# Mutating a minibinder against a bacterial addiction module antidote protein

Target, a bacterial addiction module antidote protein: MNSGTSRPHDEAVVEMLKADPEFANEYLAVALEQADQPGGQQALLAALRHIAEAQGMSAVAERAGMPRESLYRALSPRGNPTLKTWLAVLNATGLHLSVVRPH

Starting binder: GRVEEFLREARREIKQFDDPEVRRILYIIIKILKRRLEREEREEEDEDGEEEAAEEAFLDFLDRLFRRLLKKFAEEQQ

Predicted starting complex, target first:
């Protein structure tokens, strides 16, 4: 019955996020810290995808105000979502961006 | 100690993956686990020896979780 996730590591991370919802906040926060590192932008996209899948992609798409297929494409491994899409998905998953000083 | 050895081994294990995205995801997960272990360790310092058993059980749980993730990531690299 599971749809949307086709790769083993995606599935394992999604399972972890469902079992431990607080992990989602930590996952995204650290992914943002690492976004400027090699593979960082791709990992950030993957983190948001895993969080959205853990909550249910159809439900997230509805809350984000976009077609389900558009959300799947935007968050796919080959996706390149706009800033607008990023913010809509963050809000739909109950997350917020903030800026902190590292020290 | 066991926590530092776990983290060192975990960082070594992610080097086996050549996909930068995969290495970054695993590194992110390791950092989260490290922060959780450090939080648990600070709580143990303030209490008696029974907290050592709780910390060991928590580390064992995290080790199993990480090993499961590594296995899944390795299968995909095939």
């Amino acid at each position: 019955m599971n749809s949307g996730t086709s790769r083993p590591h995606d599935e394992a991370v999604v399972e972890m996020l469902k079992a431990d919802p607080e992990f989602a906040n930590e996952y995204l926060a650290v992914a943002l810290e690492q976004a400027d590192q090699p593979g960082g932008q791709q990992a950030l996209l993957a983190a948001l995808r895993h969080i959205a899948e853990a909550q249910g992609m159809s439900a997230v798409a509805e809350r984000a105000g976009m077609p389900r297929e558009s959300l799947y494409r935007a968050l796919s491994p080959r996706g390149n979502p706009t800033l607008k899409t990023w913010l809509a998905v963050l809000n739909a998953t109950g997350l917020h961006l903030s800026v902190v000083r590292p020290h | 100690g066991r926590v530092e050895e776990f983290l060192r081994e975990a960082r070594r294990e992610i080097k086996q993956f050549d996909d930068p995205e995969v290495r970054r995801i695993l590194y992110i997960i390791i950092k989260i686990l490290k922060r959780r272990l450090e939080r648990e360790e600070r709580e143990e310092e303030d209490e008696d020896g029974e907290e050592e058993a709780a910390e060991e059980a928590f580390l064992d749980f995290l080790d199993r979780l990480f090993r499961r993730l590594l296995k899944k990531f390795a299968e995909e690299q095939q």

None of these binders has been made or assayed, so every structure and binding effect is a prediction.

## L69→Y and E75→D

This mutant is a poorer predicted binder than the starting sequence. In the binder's third helix, L69 rests against target A12 and V13, whereas tyrosine shifts toward P8 and H9. Nearby binder residues lose contacts, suggesting that the ring fits awkwardly. Position 75 gives up only a faint contact with target P8.

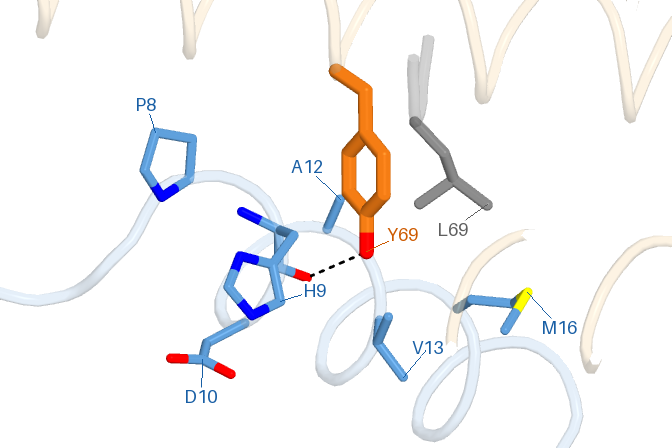
L69→Y near target P8, H9, A12 and V13, with the old side chain gray, the new one orange and target residues blue. Only one of the repeated predictions is pictured each time, with dashes for its possible hydrogen bonds; some don't hold up in repeat predictions, and the text doesn't count them.

## I28→L and F73→W

The calculation strongly disfavors this pair. Binder I28, in the second helix, lies against target Y27, V30, A31 and Q34, while F73 covers target H9 and V13. The mutant cannot be placed reliably on the target, so contacts cannot show whether altered branching or the larger ring is responsible.

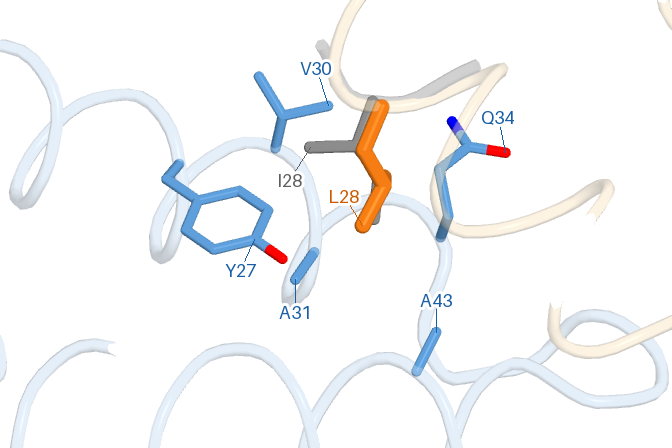
I28→L with target Y27, V30, A31 and Q34.

## K31→E and K72→V

These mutations are expected to help, and the mutant becomes the parent sequence. Binder position 31 keeps touching target V30 despite its reversed charge. V72 retains the lysine's contacts with target P8 and A12 and adds H9. A compact nonpolar group may suit that patch, though either mutation could supply the gain.

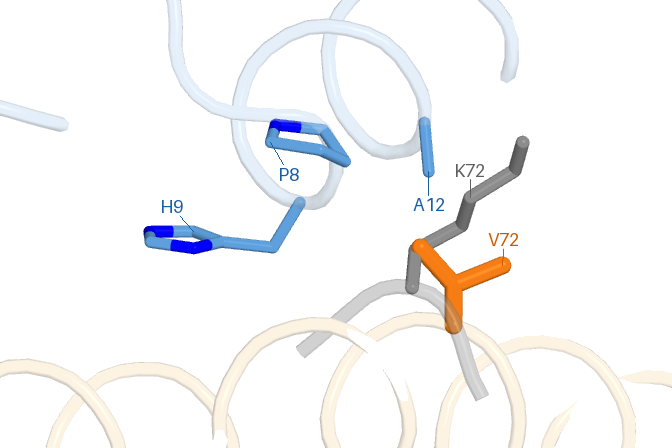
K72→V beside target P8, H9 and A12.

## E21→W and E31→Y

The result is a much poorer predicted binder. Binder E21, early in the second helix, forms a salt bridge with target R7 and touches Q42. Tryptophan loses the bridge and spreads across target H9, G39, Q42 and A46, while Y31 still meets target V30. Added bulk may unsettle the helix, since binder R35 also loses its bridge to target E33.

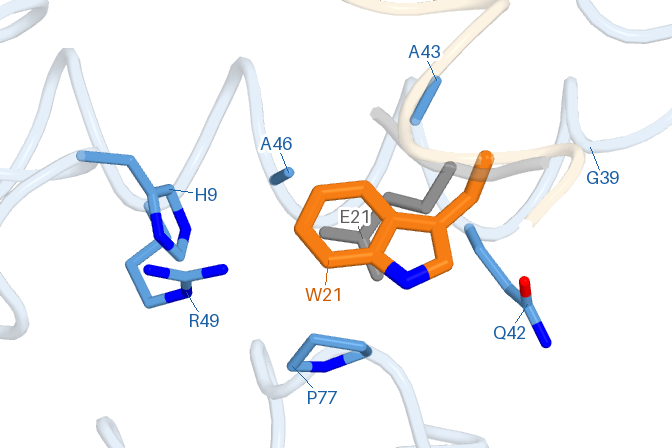
E21→W among target H9, G39, Q42 and A46.

## D19→E and R36→E

The calculation disfavors this mutant. Binder R36 forms salt bridges with target D20 and E26. Glutamate removes them and brings a negative charge close to E26, probably replacing attraction with repulsion. Binder loop position 19 loses only a marginal contact with target R7.

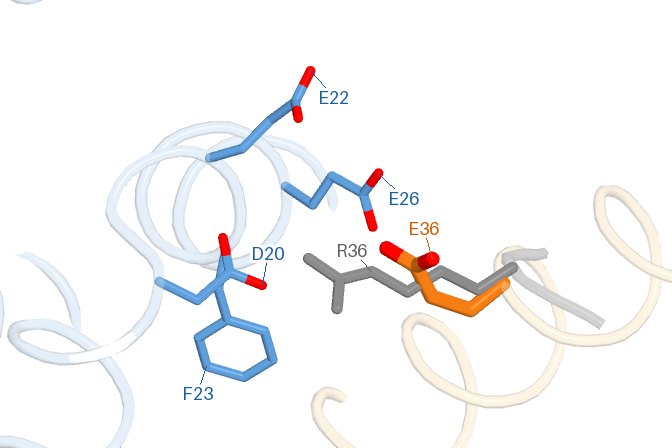
R36→E facing target D20, E22, F23 and E26.

## P20→A and R35→N

Predicted binding is essentially unchanged, and the parent sequence stays. Binder position 20 skims target P38 and G39 as either proline or alanine. N35 loses the arginine's salt bridge to target E33 and only grazes V30, so that bridge appears dispensable.

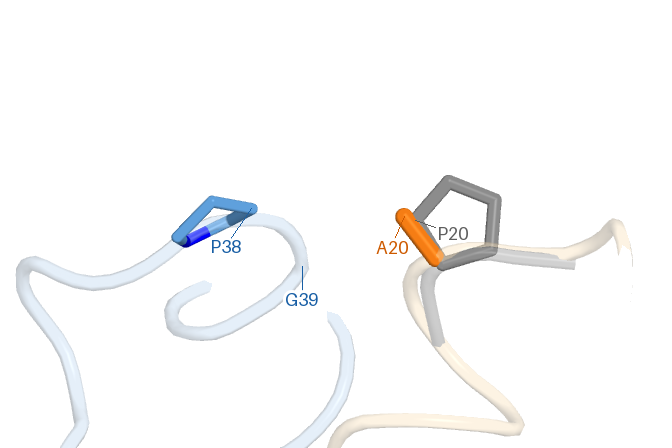
P20→A next to target P38 and G39.

## R24→W and R39→Y

These mutations are expected to hurt badly. Binder R24 stretches along the target's Q37–G40 segment and A43, hydrogen bonding to Q34 and the backbone of P38. Tryptophan keeps the backbone bond but loses the one to Q34. Y39 also abandons the binder's salt bridge from that position to target E26, so both polar losses may contribute.

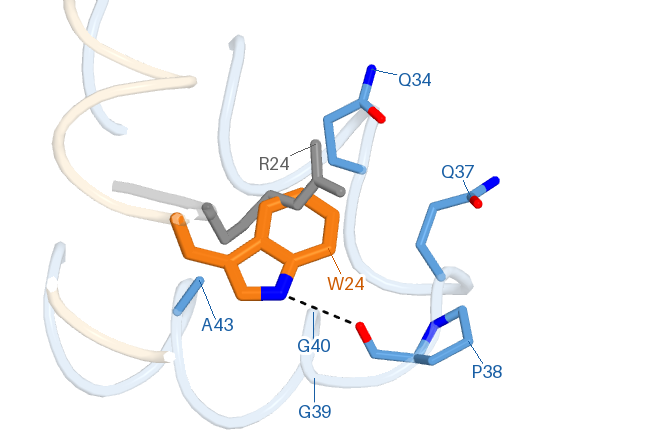
R24→W against target Q34, Q37–G40 and A43.

## I32→V and E76→A

The calculation finds little difference, so neither mutation is kept. The shorter binder V32 still touches target F23, E26 and V30 but no longer Y27, which binder I29 now reaches, perhaps compensating. At the end of the third helix, A76 keeps contact with target H9 but loses the glutamate's hydrogen bond to it and the contact with P8.

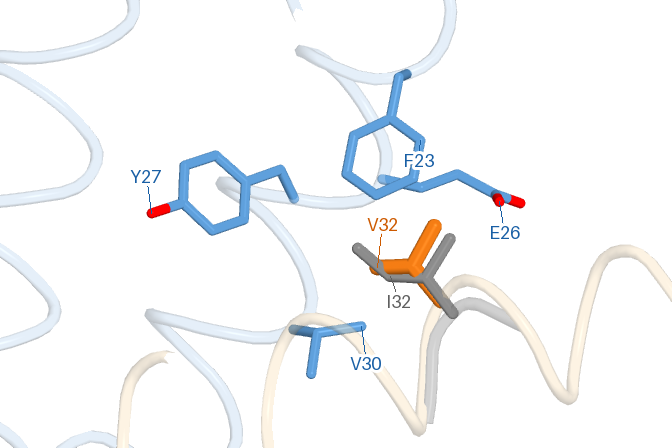
I32→V with target F23, E26, Y27 and V30.

## R24→E and L69→D

Here the mutant is a poorer predicted binder. Binder E24 touches only target G39 and A43, without the arginine's hydrogen bonds. D69 loses the leucine's contacts with target A12 and M16, a nonpolar surface that offers a carboxylate little. Either change could explain the decline.

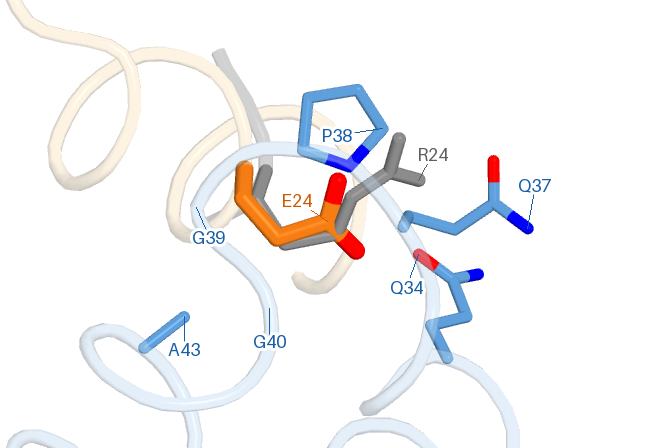
R24→E near target Q34, Q37–G40 and A43.

## R24→N and F73→I

This pair is also expected to hurt. Binder N24 hydrogen bonds to the target backbone at P38 and G39, but lacks the arginine's bond to Q34 and its broad packing. I73 still touches target H9. Backbone bonding alone may not replace a long side chain, although the loss of the ring at 73 could also matter.

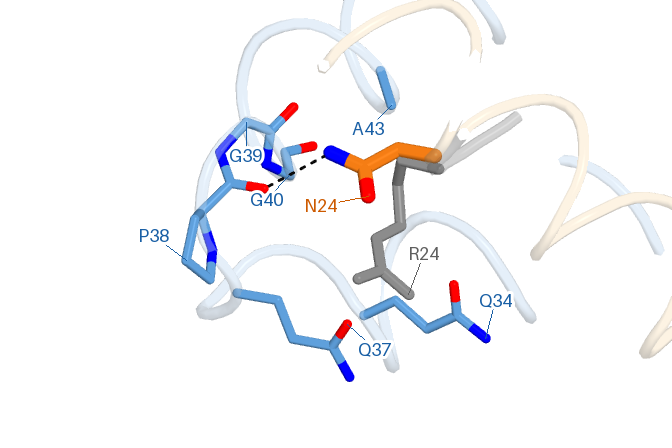
R24→N alongside target Q34, Q37–G40 and A43.

## R24→Y and R39→L

The mutant is heavily disfavored by the calculation. Binder Y24 keeps the bond to the backbone of target P38 but loses Q34, and L39 cannot form the salt bridge to target E26. As with R24→W and R39→Y, removing both arginines carries a large predicted cost that cannot be divided between them.

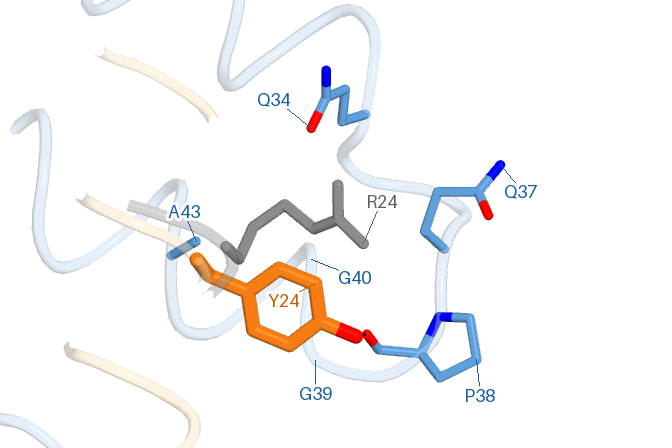
R24→Y with target Q34, Q37–G40 and A43.

## Y27→N and E76→L

A poorer predicted binder results. Binder position 27 only brushes target Q34 before and after. L76 touches target H9 but loses the hydrogen bond and the contact with P8. Because the mutant containing E76→A tolerates the same losses, these contacts do not explain the decline.

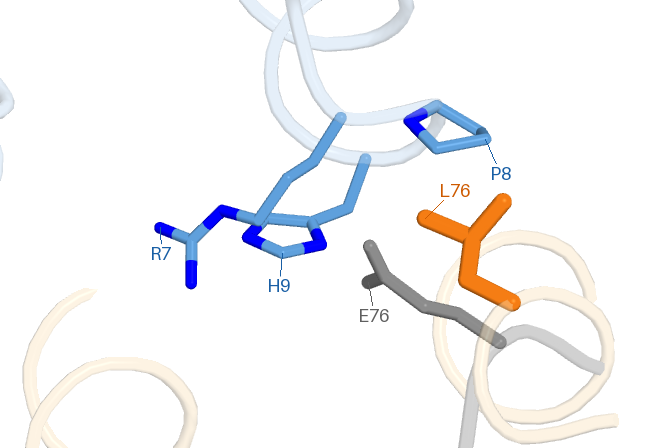
E76→L beside target R7, P8 and H9.

## I28→E and E76→K

These changes are expected to hurt severely, and no dependable bound arrangement emerges. In the parent sequence, I28 meets the nonpolar target residues Y27, V30 and A31, where burying a charge would probably be costly. Binder K76 might also be repelled by target R7, but neither explanation can be checked against contacts.

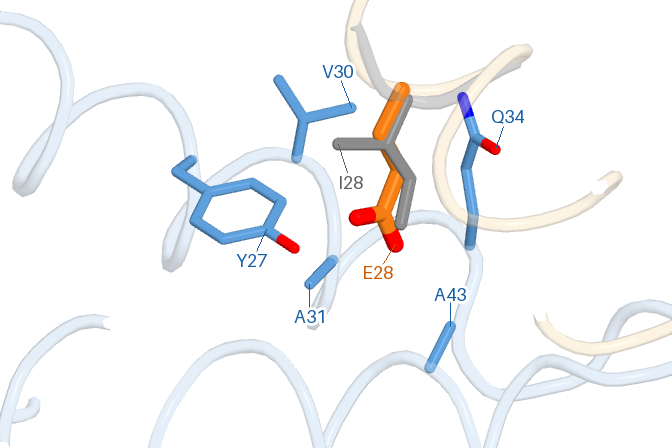
I28→E laid onto the parent sequence's pose, near target Y27, V30, A31 and Q34.

## I32→V and E40→A

The predicted effect is about neutral, leaving the parent sequence in place. Binder V32 again loses target Y27 while holding F23, E26 and V30, and binder position 40 has no lasting target contact in either form. Both valine mutants suggest that position 32 tolerates a slightly smaller nonpolar residue.

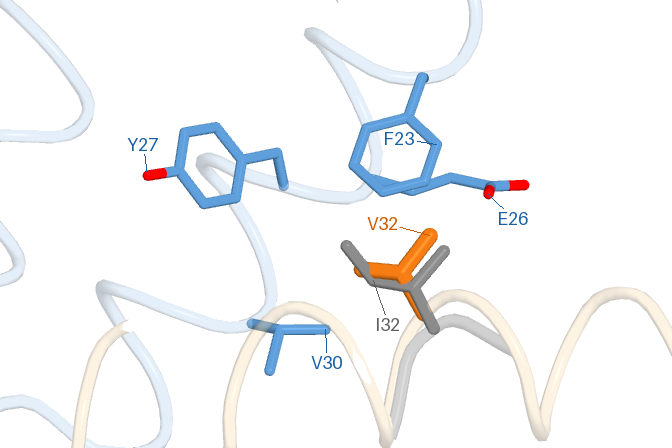
I32→V facing target F23, E26, Y27 and V30.

## E21→V and I30→L

The calculation favors this mutant, which becomes the parent sequence. Binder V21 gives up the salt bridge to target R7 but still touches Q42. Binder position 30 stays off the interface, while neighboring I29 gains target M16. Valine and tryptophan both remove the bridge, so their different outcomes may reflect size, though their partner mutations differ too.

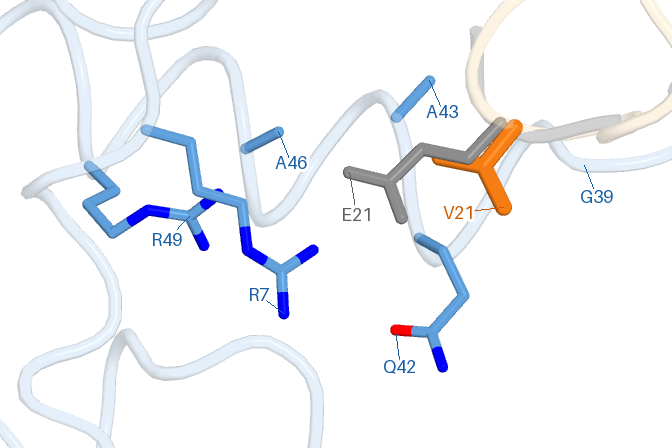
E21→V near target R7, G39, Q42 and A43.

## V22→L and D63→K

This mutant is a better predicted binder, and both mutations are kept. In the binder's second helix, V22 has no persistent target contact, but the longer leucine reaches target H9. Binder I28 also regains target Q34, while V72 loses H9. Leucine's reach is a plausible cause, though binder K63, away from the interface, could act indirectly.

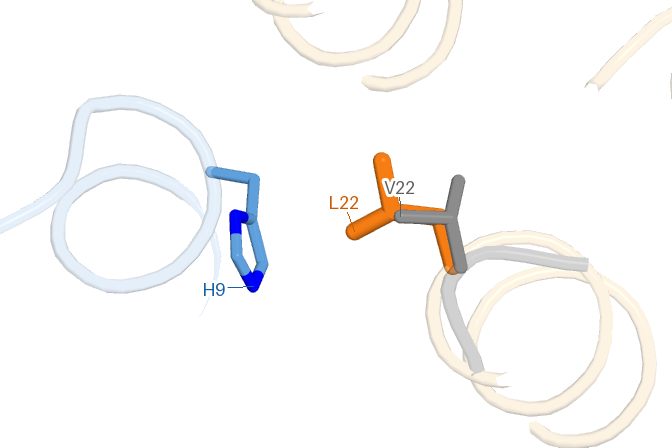
V22→L beside target H9.

## What the predictions favor

The best design carries E21→V, V22→L, I30→L, K31→E, D63→K and K72→V. It is a far better predicted binder than the starting sequence, and its interface is modelled with confidence.

Final binder: GRVEEFLREARREIKQFDDPVLRRILYIILEILKRRLEREEREEEDEDGEEEAAEEAFLDFLKRLFRRLLKVFAEEQQ

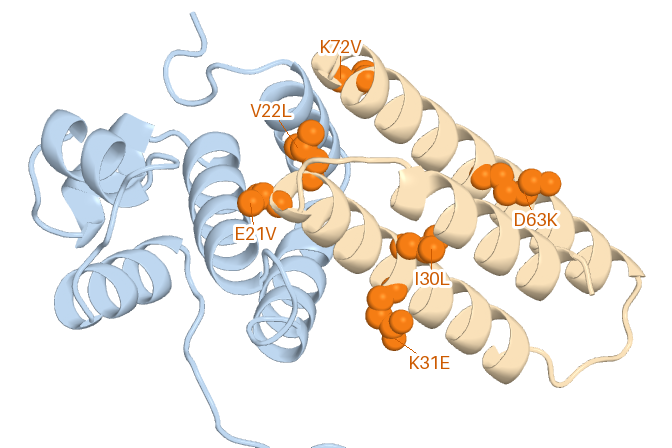
The whole final complex, with the target pale blue, the binder pale orange and side chains that differ from the start as orange spheres.

The predictions favor a nonpolar core on the binder's second helix. I25, I28, I29 and I32 cover target M16, F23, Y27, V30, A31 and A43. Valine is tolerated at 32, but both mutants that alter I28 fare very badly. On the third helix, L65, L69, V72 and F73 cover the target's P8–M16 stretch, and binder L22 adds contact with H9. Modest aliphatic side chains appear to suit binder positions 21, 22 and 72.

Around this core, the calculation favors binder R24 for its reach and hydrogen bonds to target Q34 and the P38 backbone, and binder R36 and R39 for the acidic patch at target D20 and E26. The salt bridges from binder positions 21 and 35 seem expendable, as does the hydrogen bond from binder E76.

Because mutations come in pairs, individual assignments remain inferences. With that caution, the predictions argue against replacing R24, R39, I28 or F73 in the binder, placing large rings at 21 or 69, and putting acidic side chains at 28, 36 or 69.